User: The target is a putative LysR family regulatory protein from Novosphingobium sp. Rr 2-17.

Target sequence: MFVRSPGRVVPTEAGRLYAAAVAPALATLLAAAWQVHPNGGRPVSFGCSRALLNHWLLPRLTRTFDYPGLVDVVALGRTPKNLSGLDVALVHEGSSPLCEGAELVRRERLFAIGTPELVRTTGGNLEGLPSLSGVRLLGGGWDLWGRSTGVSIPPQSAIRLRETSALMAGARAGDGFALLPSLVCADDLRDGRLVMASSVTVDRKRGYWLVEPNGGQSHAAVLVAWLRQIFSALEPSI

Starting nanobody, numbered sequentially like the target: DVQLQESGGGLVQAGGSLRLSCAASGSPLRDYRAGWWRQAPGKEREFVARITRDGDIELADSVKGRFTISIDSAENTLALQMNRLKPEDTAVYYCFAARYWLYWGQGTQVTVSS

The predicted pose of the binder on its target:
Amino acid sequence: MFVRSPGRVVPTEAGRLYAAAVAPALATLLAAAWQVHPNGGRPVSFGCSRALLNHWLLPRLTRTFDYPGLVDVVALGRTPKNLSGLDVALVHEGSSPLCEGAELVRRERLFAIGTPELVRTTGGNLEGLPSLSGVRLLGGGWDLWGRSTGVSIPPQSAIRLRETSALMAGARAGDGFALLPSLVCADDLRDGRLVMASSVTVDRKRGYWLVEPNGGQSHAAVLVAWLRQIFSALEPSI
Amino acid sequence: DVQLQESGGGLVQAGGSLRLSCAASGSPLRDYRAGWWRQAPGKEREFVARITRDGDIELADSVKGRFTISIDSAENTLALQMNRLKPEDTAVYYCFAARYWLYWGQGTQVTVSS
């Protein structure tokens, strides 16, 4: 199943095939146990950062997470007050974990994006323009982008969009370019509703952290494994 | 990456018809949100029509009922059938494809004489 190499353990091809065959059977056995023992009256309590939940995770959770028990999903705000009531949390935080045993499942990358119409009108890549004077830039992060590219950033508009969902709405409406987390805008990019406006990405030293605030719970194990799987399957460029 | 080349433009009398074609190479066009823009002399670019990856179609109000958009996946082409043409339809027509990045062609001239 696994081959030991100096300093690491690497699954063999036979080991990978066996794990893929066993995982559905284990899920079936766990599902049967939940139905027989009324742990089924105790849902998995799962908190997820609001922007990630609303714009990326929820479609995947409802379409591809096959679990016969109940999962209570709570959208977390920017600074969740208390995680102790949750079995699992997926939080968007800086480099320091808030809880012991937090696992970084994905680093944040900000993409500069806008509608196809806005990119066409503006003339392509923002870093290639002689000036951004008159270019509408929404929200924050543009100072970091400007330092990375050497491009001078014009003054912010009088209306400041501070929340990711508001930034998404503004970008989708063609109100300006936004720097948005790659996962949050991934489906808009794939579907061509939004397009890249720059080849330069921004790193805010933040990421997505998987947390089990009360330690590993057996009834939450399937969700935790599924979360790890969907993050490990992400394209490196996203 | 996808490369786009428009064809089928020309001179036509008002009330006539034209069929524009956009040949795509490098990637299957069905994987993109694809459509047409137009730009008349001295005017800003105007959305004309698009088709999503799921096959949903949107047409500008000014062309509804007169224009149709379609993709031929076997030929990897995007078509714009333009009927009951009016002088105000005179413009350079550009096809576009969007997915992560925006691609567009060189354009084809359509001139509708009164």

Advisor: All structures and changes in binding here are predictions, not measurements.

User: What does R53->Y do in the binder's CDR2?

Advisor: It is predicted to bind better and becomes the template. R53 forms a salt bridge with target D191 and a hydrogen bond to the backbone of target R190, but sits near that residue's positive charge. Tyrosine keeps no steady contact, and binder R33 leaves target R193. The contacts alone do not explain the gain.

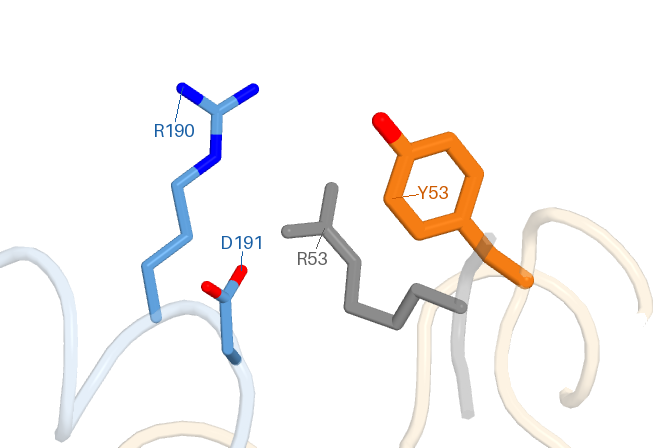
R53->Y beside target R190 and D191, with the old side chain gray, the new one orange and target residues blue. In every panel, a dashed line is a polar contact in that particular model; the text goes by what most predictions agree on, which may be fewer bonds.

User: What about W101->L in CDR3?

Advisor: This variant is far inferior by the score. W101 lies against target N125, M196, S198 and S199, whereas leucine leaves the binder without a reliable placement. That stretch probably needs the broad ring, and W101 stays.

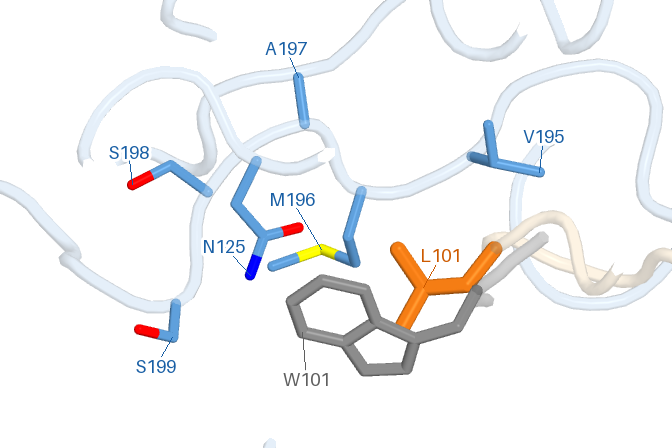
W101->L, overlaid on the template's pose, near target N125 and V195 through S199.

User: And R99->G in the same loop?

Advisor: Predicted binding is far worse. R99 rests against target R190, while glycine only grazes target L189, G192, L194 and V195. Binder Y100 also loses target R190, and binder R45 its hydrogen bond to target T121. Glycine may leave the loop too flexible.

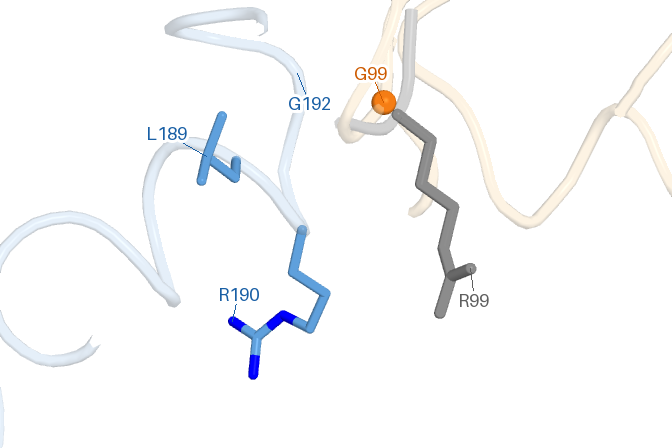
R99->G with target L189, R190 and G192.

User: How does R30->S + T52->S fare?

Advisor: It is superior by the score, and both mutations join the template. Neither position, in CDR1 and CDR2 respectively, touches the target steadily before or after. Binder R33 regains target R193, but that does not clearly explain the result.

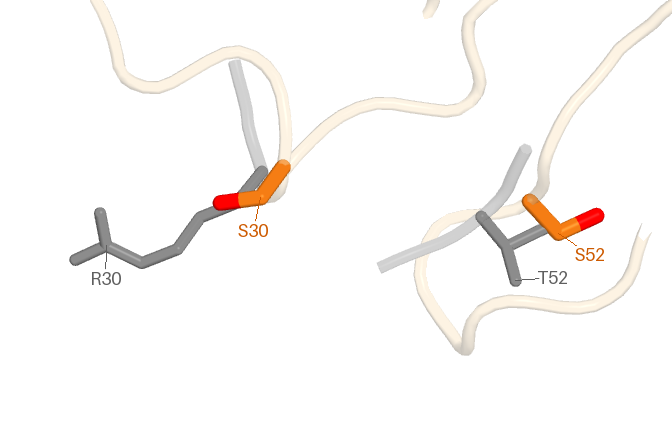
R30->S + T52->S, with no target residue near enough to draw.

User: What happens with the reversal, Y53->R?

Advisor: It is predicted to bind worse, so the template keeps Y53. Tyrosine only brushes target D191. Arginine restores the salt bridge there, along with the backbone hydrogen bond and nearby like charge at target R190, while binder W104 loses target G123. Added polar contacts need not mean a net gain.

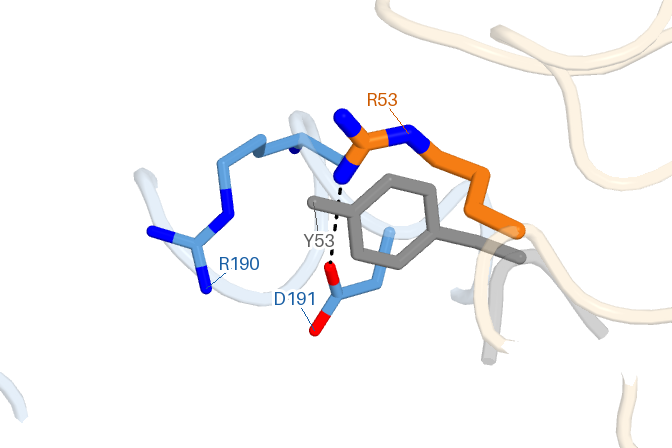
Y53->R beside target R190 and D191.

User: What does W101->G + L102->F do in CDR3?

Advisor: The variant is predicted to bind far worse. In the template, L102 nestles against target P116, V119, R120 and V195, and W101 covers the patch around target M196. With both replaced, the binder has no dependable position. Losing the tryptophan ring or crowding the leucine's site could each be responsible.

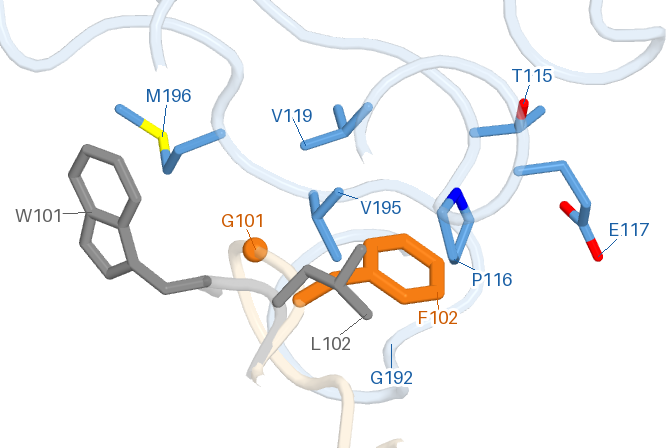
W101->G + L102->F, overlaid on the template's pose, near target P116, V119, V195 and M196.

User: And Y100->F + L102->Q?

Advisor: By the score, it is far inferior. Y100 pairs its backbone with those of target L189 and M196 and lies against L189 and R190. The variant cannot be placed with confidence, so its contacts are unknown. Polar glutamine probably suits the largely nonpolar site of L102 poorly, though neither mutation is isolated.

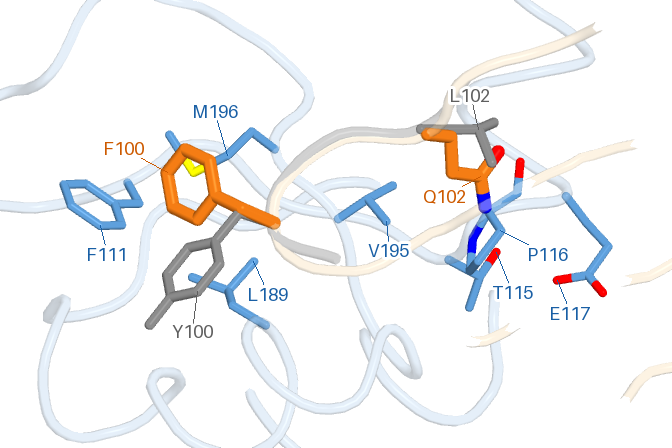
Y100->F + L102->Q, overlaid on the template's pose, near target P116, L189, V195 and M196.

User: What about R33->M + Y53->R?

Advisor: The pair is predicted to bind better and becomes the template. In CDR1, R33 touches target G192 and R193, whereas methionine touches only G192. R53 replaces tyrosine's faint contact with a salt bridge to target D191 and packing against target R190. Since Y53->R alone is inferior, R33->M makes the difference alongside R53, perhaps by removing a positive charge near target R193.

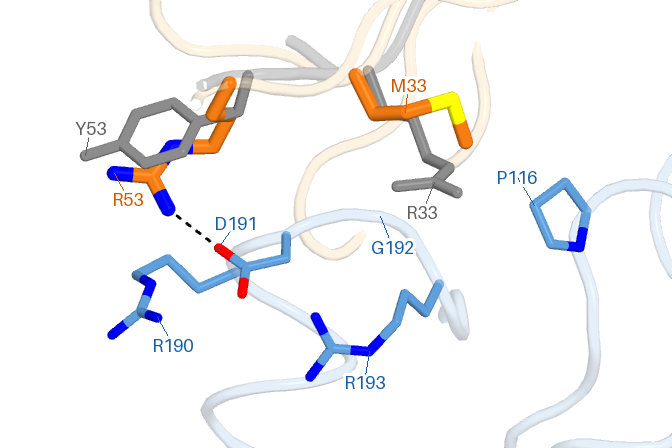
R33->M + Y53->R with target P116 and R190 through R193.

User: How does Y100->F + L102->A compare?

Advisor: It is inferior by the score. Phenylalanine keeps tyrosine's backbone bonds and its packing against target L189, R190 and I238. Alanine still reaches target P116 and V195 but not V119 or R120, and the binder's framework W37 loses target P116 and R120. The shorter side chain at 102 is the likelier cause, although the mutations come together.

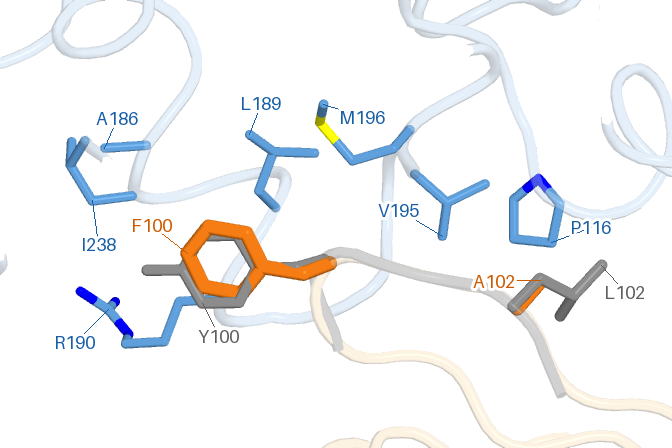
Y100->F + L102->A with target P116, L189, R190, V195, M196 and I238.

User: What does D31->S do in CDR1?

Advisor: Predicted binding is about the same, and the template keeps D31. Aspartate only skims target R190 and serine makes no lasting contact, so this charge appears to contribute little.

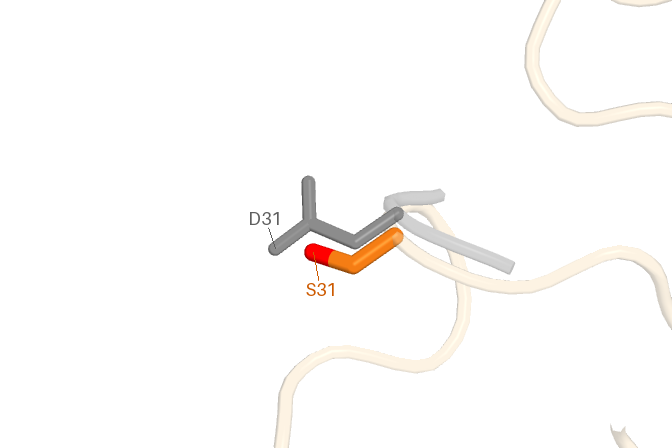
D31->S, with no target residue close enough to show.

User: And Y100->D + W101->L?

Advisor: This variant is predicted to bind far worse. Aspartate keeps the backbone bonds to target L189 and M196 but none of tyrosine's packing. Leucine merely grazes target V195 and M196, giving up tryptophan's broad contact. Backbone pairing seems insufficient without the two rings.

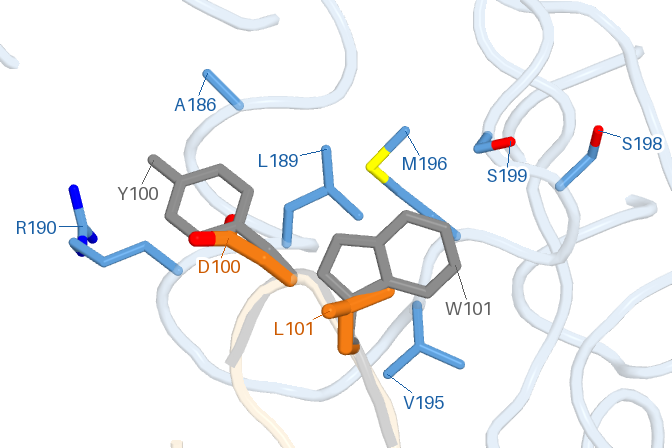
Y100->D + W101->L with target L189, R190, V195, M196, S198 and S199.

User: What happens with R53->E?

Advisor: The charge reversal is inferior by the score. The salt bridge to target D191 and the packing against target R190 disappear, and glutamate puts a negative charge near D191, which probably repels it.

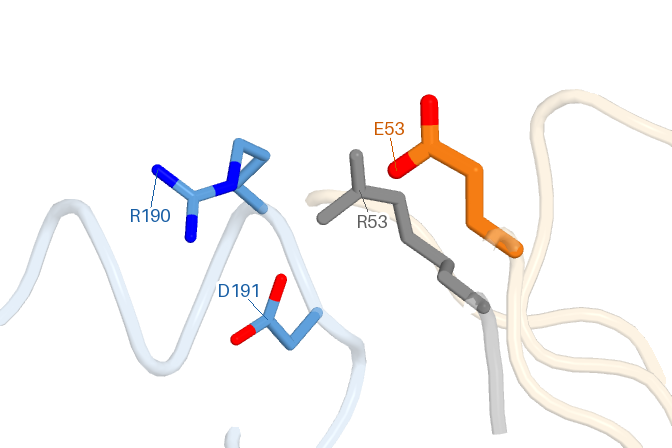
R53->E beside target R190 and D191.

User: How does A98->R + R99->P fare in CDR3?

Advisor: Predicted binding is far worse. A98 sits against target G192 and R99 against target R190, but the variant finds no trustworthy placement. Arginine may be too bulky for alanine's space, and proline may distort the backbone leading into binder Y100.

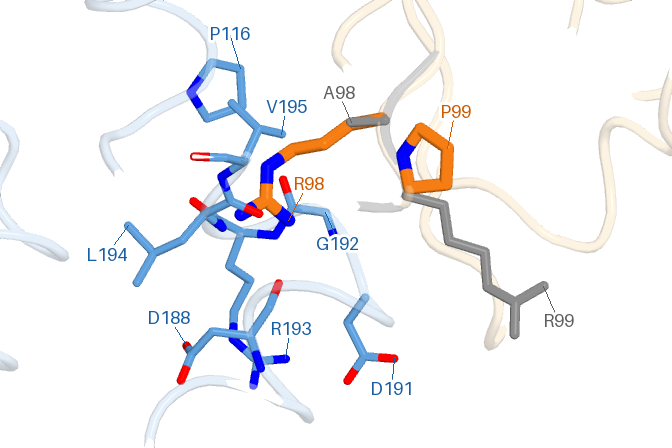
A98->R + R99->P, overlaid on the template's pose, near target D191 through V195.

User: What about R50->P + R53->G in CDR2?

Advisor: It is far inferior by the score. R50 only brushes target E117, while R53 bridges to target D191, and neither replacement holds a steady contact. Binder F47 gains a contact with target E117. Beyond the lost salt bridge, proline may disturb the strand supporting CDR2.

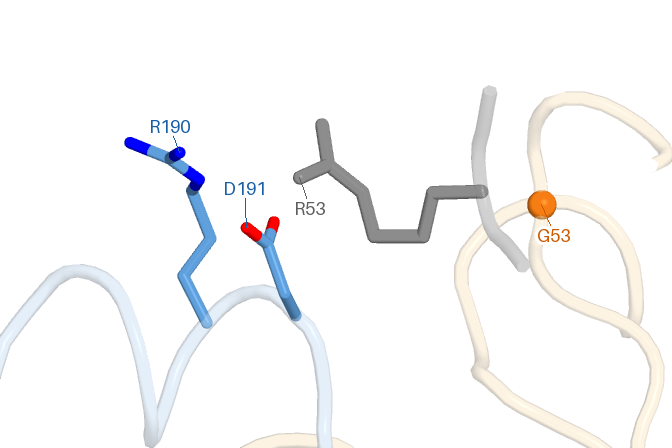
R53->G, one mutation of the pair, beside target R190 and D191.

User: And Y100->G + L102->P?

Advisor: The pair is predicted to bind far worse. Glycine keeps only the backbone bond to target M196, and proline touches only target V195. The binder shifts, and its W37 trades packing against target P116 and R120 for a hydrogen bond to target E117. Lost packing and an altered loop shape may both contribute.

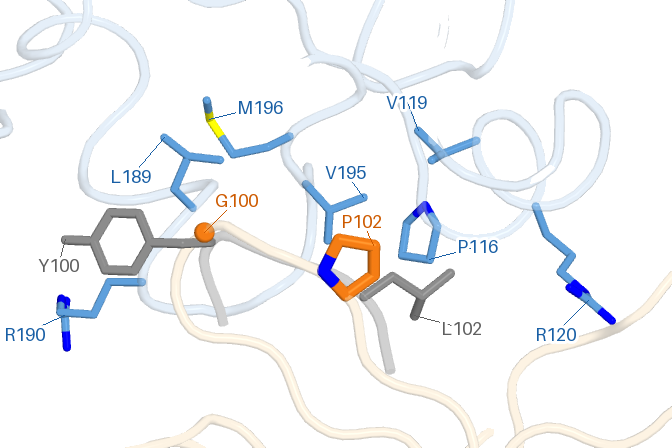
Y100->G + L102->P with target P116, V119, R120, L189, R190, V195 and M196.

User: What does R53->H + L102->M do?

Advisor: By the score, it is inferior. Histidine replaces the salt bridge to target D191 with a hydrogen bond and leaves target R190. Methionine keeps leucine's contacts except target R120. Either loss could matter.

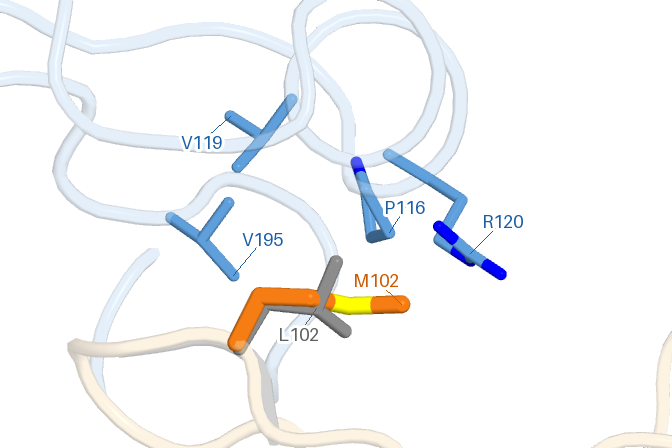
L102->M, one mutation of the pair, with target P116, V119, R120 and V195.

User: Which design is best overall?

Advisor: The template carrying R30->S + R33->M + T52->S, with R53 restored, is predicted to bind far better than the start, and its interface is modelled with confidence.

Final sequence: DVQLQESGGGLVQAGGSLRLSCAASGSPLSDYMAGWWRQAPGKEREFVARISRDGDIELADSVKGRFTISIDSAENTLALQMNRLKPEDTAVYYCFAARYWLYWGQGTQVTVSS

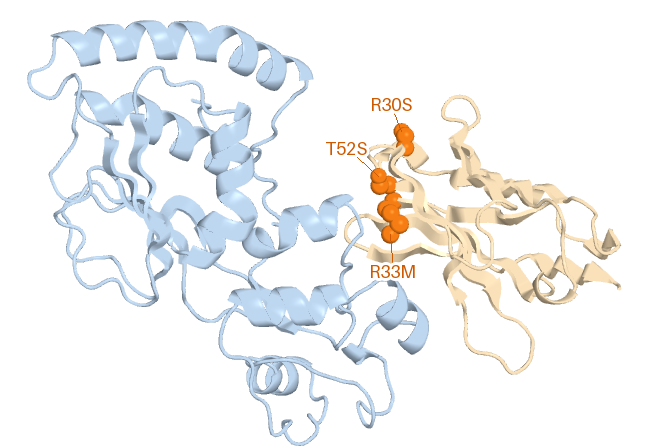
The final complex, with the target pale blue, the binder pale orange and side chains that differ from the start as orange spheres.

User: What does this target want from a binder?

Advisor: The predictions favor an interface carried by CDR3: small A98 against target G192, R99 against target R190, an aromatic residue at 100 with backbone bonds to target L189 and M196, broad W101 over target M196, S198 and S199, and L102 among target P116, V119, R120 and V195. The binder's framework W37, R45 and W104 also meet target R120, though no variant tests them.

Outside CDR3, they favor neutral M33 beside target G192 together with R53 bridging to target D191, plus the serine pair at binder positions 30 and 52. They disfavor a negative charge at 53, and variants that shrink the CDR3 rings, replace L102, or put glycine or proline into the contacting loops.